# Mutations in a minibinder modelled against a Herbaspirillum DMP19 family protein

Target, a DMP19 family protein from Herbaspirillum (possibly a single domain): MSDVERQYWAVGCLSGEVYNGGFDQYFYNSSGATYSAAVDGLKAMGATTSLLLLQQAKQMIFGFADVPEETRARRSIQMSVESDALQQRLDELDKQFWKDPDNLAMRSEKFAISHGLVRAE

Starting minibinder, 78 residues: MSRRDRRRDIRFEEFYSRLFSARSAEELSRALDEVIEEHISKAESLDLPEERREKFIKNEVAFLKVFARIVLNRLERQ

The site is a largely helical face of the target, where G12, S15 and G16 form a stretch with little side-chain bulk, flanked by Y8, W9, Y19 and N20. The binder meets this face with helices 1 and 3. Helix 3 extends to the target loop carrying L117 and V118, while the binder's arginine-rich N-terminal loop reaches target D24, E82, D91 and D94.

All structures and binding effects described here are model predictions, not experimental results. Each design is built on and compared with the baseline, the best design up to that point, which is initially the starting sequence.

## 1. F67L

The binder with F67L should bind the target less avidly than the baseline. In helix 3, both the phenylalanine and the leucine pack against target Y8, so an aromatic ring may simply be the better partner for that tyrosine. Elsewhere, binder Y16 gains a backbone hydrogen bond to target G12, while binder R3 and F56 lose contact with target D91 and N20, respectively. F67 is retained.

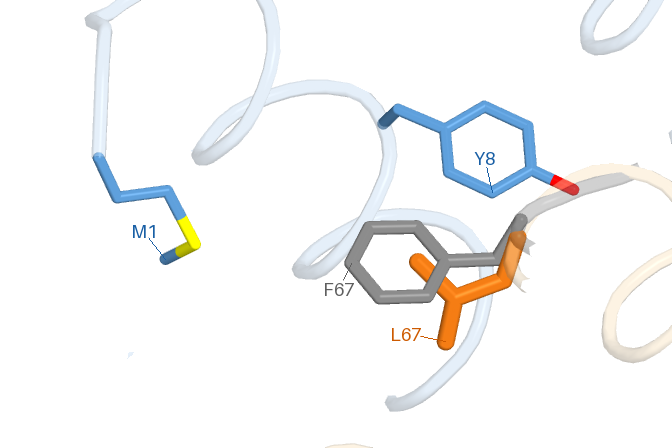
F67L with target M1 and Y8, showing the old side chain in gray, the new one in orange and target residues in blue. Here and below, any dashes link polar atoms that lie close in one sampled model; a bond that most other predictions lack is treated as absent in the text.

## 2. I70V

The I70V variant's affinity is estimated to be close to that of the baseline. I70, in helix 3, lies against target Y8, L117 and V118. Valine, one carbon smaller, keeps the two loop contacts and gives up Y8, apparently at little cost. The baseline is unchanged.

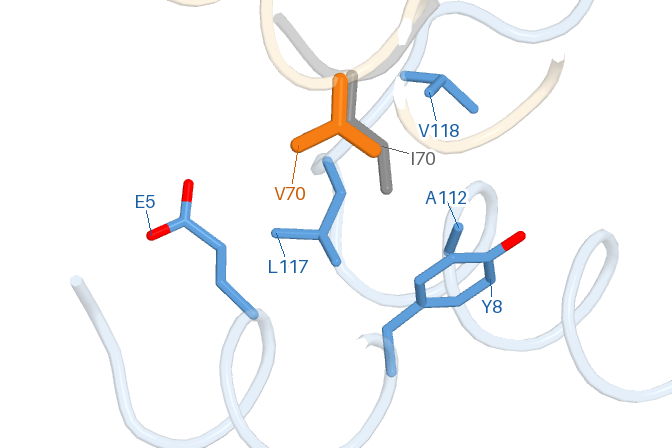
I70V with target E5, Y8, A112, L117 and V118.

## 3. Y16N

With Y16N in place, the binder is predicted to underperform the baseline by a wide margin. The helix 1 tyrosine covers target W9, G12 and C13, whereas asparagine reaches only W9. Glycine leaves room for a broad ring to lie against the target helix, and a short amide probably cannot fill that space. Binder E60 also loses its hydrogen bond to target S15, and binder R74 its packing on target E5. Y16 stays.

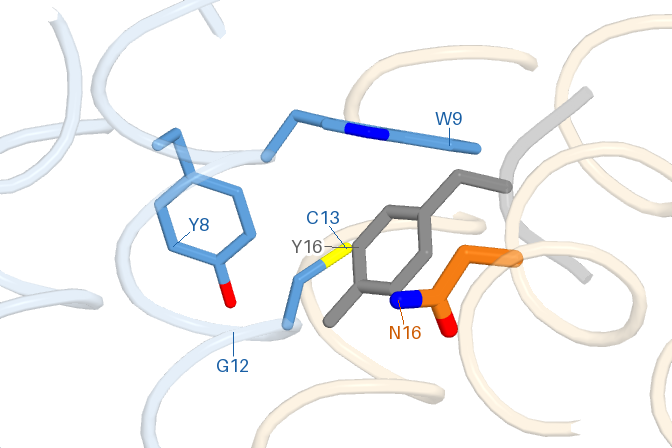
Y16N with target Y8, W9, G12 and C13.

## 4. R52E

Next to the baseline, the R52E variant is expected to bind about equally well. This helix 3 arginine hydrogen-bonds to the backbone of target Y19 and N20 and packs on Y19 and W98. Glutamate keeps only the W98 contact. Tolerance of a charge reversal suggests that the arginine's bonds add little net benefit. The mutation is not adopted.

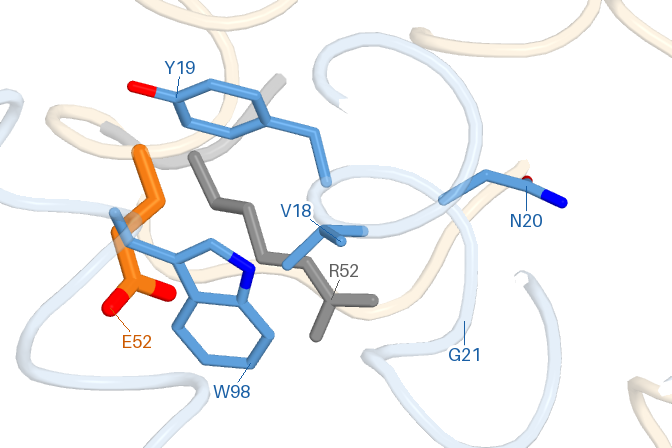
R52E with target V18, Y19, N20, G21 and W98.

## 5. I10L/F63W

The I10L/F63W design is a looser predicted binder than the baseline. In the binder's N-terminal loop, I10 rests on target N20, while leucine only grazes N20 and N29. F63, in helix 3, nestles among target Y8, V11, G12, S15, L104, A105 and S108; tryptophan loses S15 and A105. The larger ring may fit this pocket poorly, but binder D9 also approaches the like-charged target E17, and neither mutation is tested alone. Both are discarded.

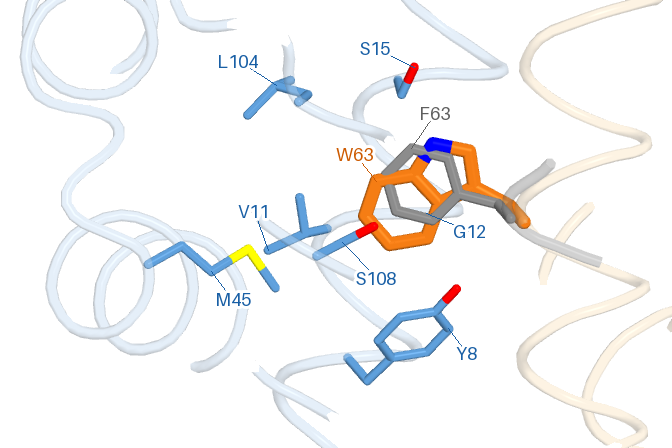
F63W with target Y8, V11, G12, S15, L104 and S108.

## 6. R3L

R3L is probably a neutral change for binding. The loop arginine forms salt bridges with target D91 and D94, which leucine exchanges for packing on Q87. Ion pairs made from a flexible terminus compete with water, which may explain why they seem dispensable. The baseline stands.

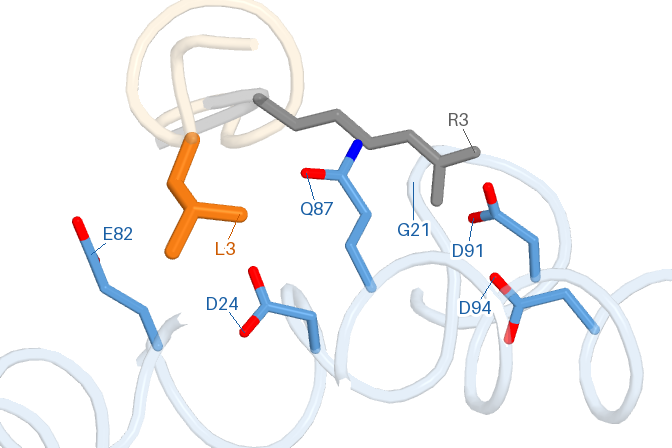
R3L with target D24, E82, Q87, D91 and D94.

## 7. R69Y

The binder with R69Y should bind about as avidly as the baseline. In helix 3, R69 pairs with target E109 and E121, hydrogen-bonds to the R119 backbone and packs on V118. Tyrosine preserves only the packing, so positive charge appears unnecessary here. Binder E60 also loses its hydrogen bond to target S15 and its packing on G16, with no evident net penalty. R69 is kept.

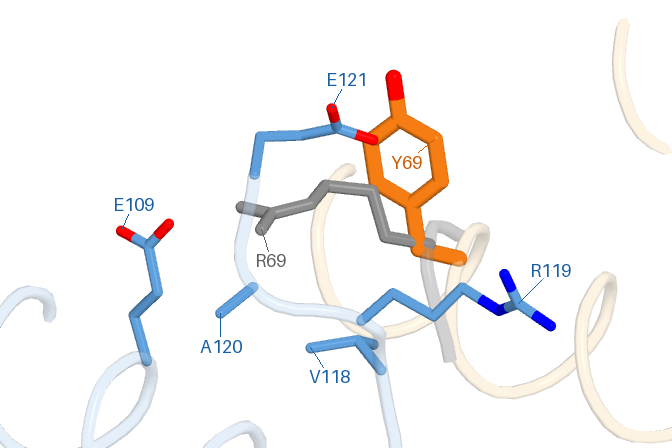
R69Y with target E109, V118, R119 and E121.

## 8. F12W

The F12W variant's estimated affinity is similar to the baseline's. F12, in helix 1, lies over target G16 and E17. Tryptophan keeps both contacts, reaches N20 and hydrogen-bonds to the G16 backbone, while binder R7 loses its salt bridge to target D24. The position evidently has room for a larger ring, but the added contacts bring no net gain, and F12 remains.

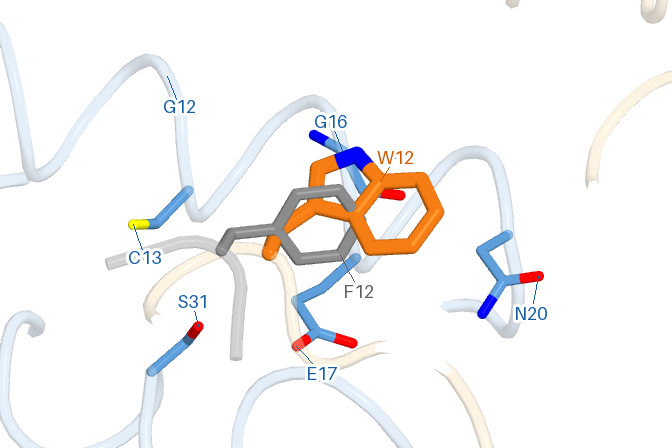
F12W with target C13, G16, E17 and N20.

## 9. E60L/I70V

With E60L/I70V in place, the binder is predicted to fall far short of the baseline. E60, in helix 3, packs on target S15 and G16, hydrogen-bonding to S15 and the G16 backbone. Leucine makes no lasting target contact. V70 here touches target Y8 and L117 but not V118. Because I70V alone is about neutral, E60L is the likely cause, perhaps because a hydrocarbon side chain cannot bond to the exposed backbone. Neither mutation is kept.

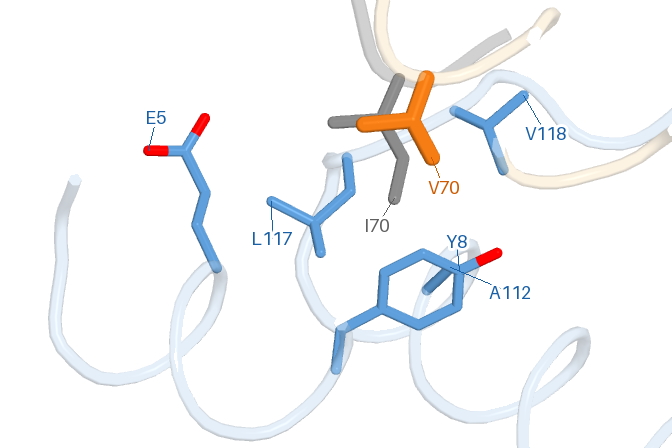
I70V with target E5, Y8, A112, L117 and V118.

## 10. F12Y/E60Y

Next to the baseline, the F12Y/E60Y variant is expected to bind worse. Binder Y12 preserves the packing on target G16 and E17 and adds packing and a hydrogen bond at N20. Binder Y60 rests on G16 but makes neither of the glutamate's hydrogen bonds. Since position 12 accepts tryptophan, position 60 is the more plausible source of the loss, although the pair is not separated. The baseline is unchanged.

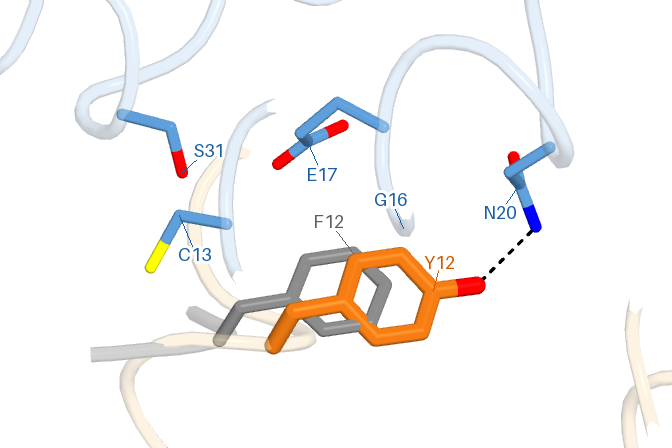
F12Y with target C13, G16, E17, N20 and S31.

## 11. S2H/I70A

The S2H/I70A design is about as tight a predicted binder as the baseline. Near the N-terminus, histidine replaces the serine's hydrogen bond to target E82 with a glancing contact. A70 keeps target L117 but loses Y8 and V118. Together with I70V, this suggests that position 70 needs little bulk. Neither mutation is carried forward.

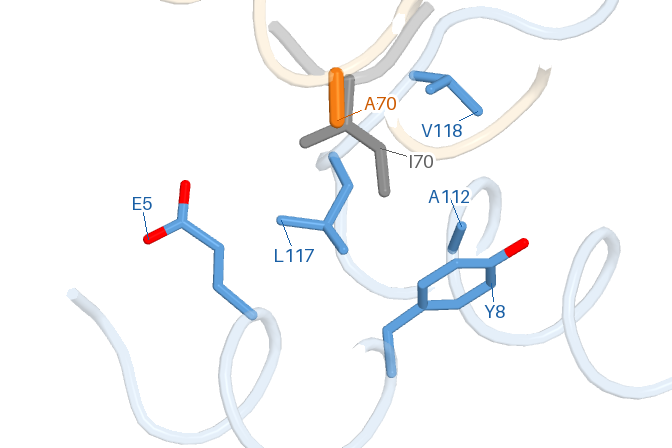
I70A with target E5, Y8, A112, L117 and V118.

## 12. E60D/V66S

E60D/V66S probably makes a much worse binder than the baseline. Aspartate keeps the hydrogen bond to the target G16 backbone but loses the S15 bond and the packing on both residues. Further along helix 3, V66 packs on target Y8 and E109, which serine scarcely reaches. Shorter reach at 60, lost hydrophobic cover at 66 and the modest helix propensity of both new residues could all contribute. Both mutations are dropped.

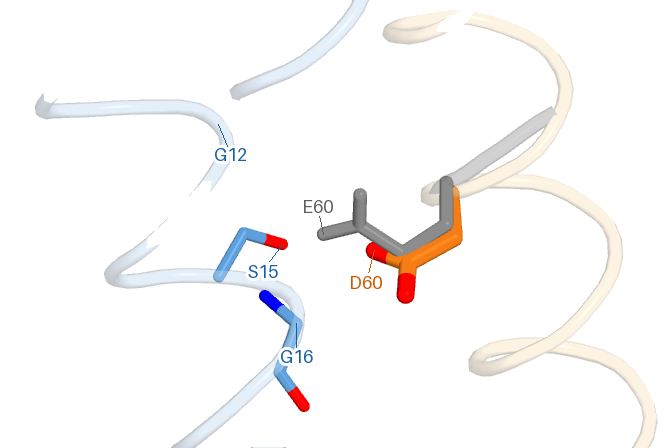
E60D with target G12, S15 and G16.

## 13. F56W/R74F

The binder with F56W/R74F should bind less avidly than the baseline. F56, in helix 3, packs on target G16, Y19 and N20, and tryptophan retains Y19 and N20. Late in the same helix, R74 packs and forms a salt bridge with target E5, whereas phenylalanine finds no stable partner. Either the added bulk or the lost ion pair could be responsible. The baseline stays as it is.

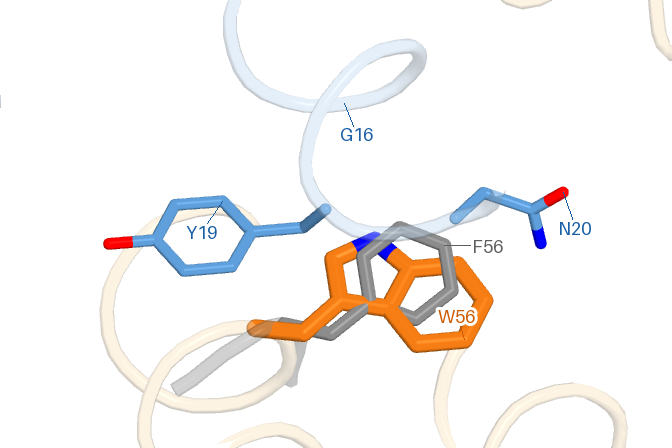
F56W with target G16, Y19 and N20.

## 14. F56M

The F56M variant's affinity is estimated to be higher than that of the baseline. Like tryptophan, methionine keeps target Y19 and N20 and gives up G16. The binder R3 salt bridge to target D91 and the binder E60 hydrogen bond to target S15 also disappear, so the contacts do not explain the gain. A slim, flexible side chain may settle here more easily than a ring. This design becomes the baseline.

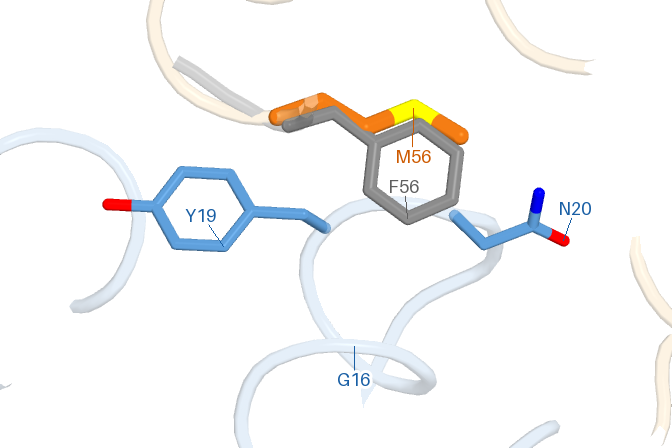
F56M with target G16, Y19 and N20.

## 15. R74K

With R74K in place, the binder is predicted to roughly match the F56M baseline. Lysine reproduces both the packing and the salt bridge with target E5, so either basic side chain appears to serve. The mutation is not adopted.

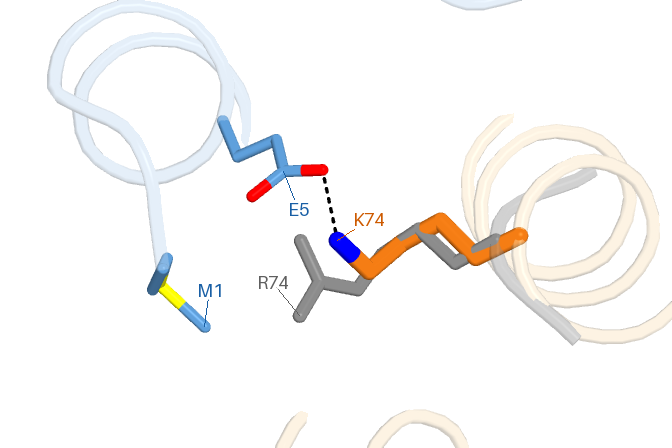
R74K with target M1 and E5.

## 16. E60Q/N73L

Next to the baseline, the E60Q/N73L variant is expected to bind better. Binder E60 packs on target G16 and hydrogen-bonds to its backbone; glutamine bonds to the G12 backbone instead. Unlike leucine, tyrosine or aspartate, it preserves glutamate's length and polar tip, and its amide can donate to a backbone carbonyl. In helix 3, N73L trades a hydrogen bond to the target L117 backbone for packing on V118 and R119, while binder R69 loses its bond to the R119 backbone. Either mutation could account for the gain, and both join F56M in the new baseline.

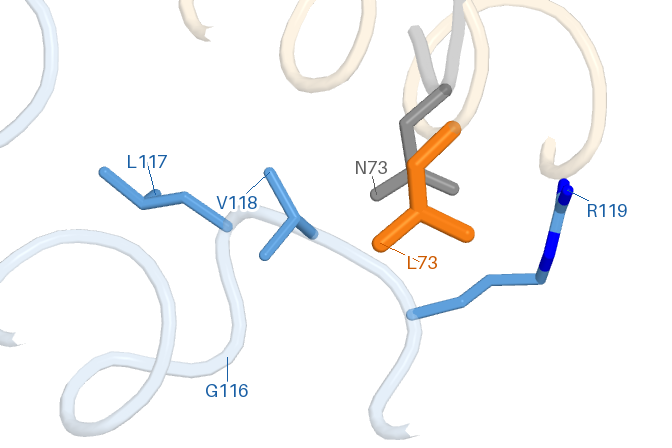
N73L with target G116, L117, V118 and R119.

## 17. R4Y

The R4Y design is about as tight a predicted binder as the baseline. R4, which pairs with target E82 in the starting design, forms a salt bridge with D24 in this baseline. Tyrosine loses it and only brushes E82, again suggesting that the N-terminal ion pairs matter little. R4 is retained.

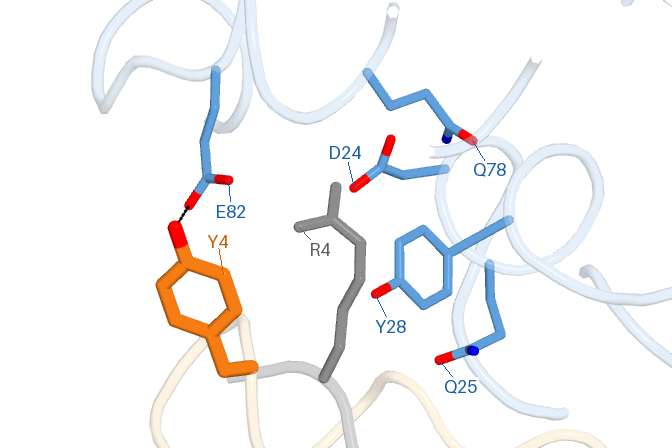
R4Y with target D24, Q25, Y28, Q78 and E82.

## Final design

The best design overall carries F56M/E60Q/N73L. It is predicted to bind far better than the starting design, and its interface is modelled with confidence.

Final sequence: MSRRDRRRDIRFEEFYSRLFSARSAEELSRALDEVIEEHISKAESLDLPEERREKMIKNQVAFLKVFARIVLLRLERQ

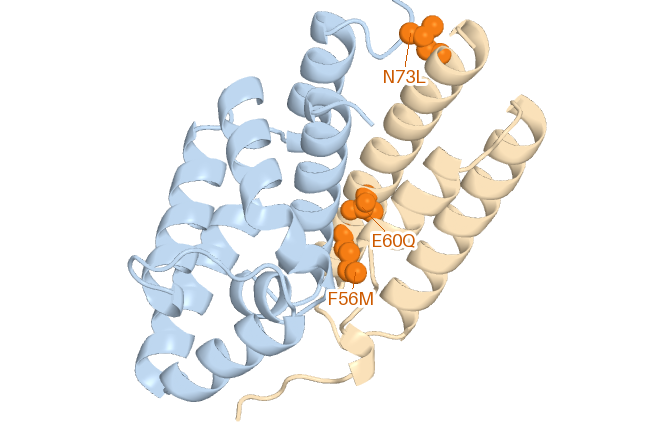
The final complex, with the target in pale blue, the binder in pale orange and side chains that differ from the start as orange spheres.

## What the target wants from a binder

The predictions favor aromatic packing on the target helix spanning Y8 to G16. Binder Y16 over target W9, G12 and C13, and binder F67 against target Y8, have the clearest support. Binder F63 and V66 also seem worth preserving, although each is changed only as part of a pair.

Methionine is favored at binder position 56, against target Y19 and N20. Position 60 appears to need a long, polar side chain that can hydrogen-bond to the target backbone, and the best combination pairs Q60 with L73 on target V118 and R119.

Binder position 12 accepts a larger ring, position 70 a smaller side chain and position 74 either arginine or lysine. The arginines at 3, 4, 52 and 69 can each be replaced with little predicted effect. The predictions argue against asparagine at 16, leucine at 67 and, less certainly, leucine, tyrosine or aspartate at 60, serine at 66, phenylalanine at 74 and tryptophan at 56 or 63.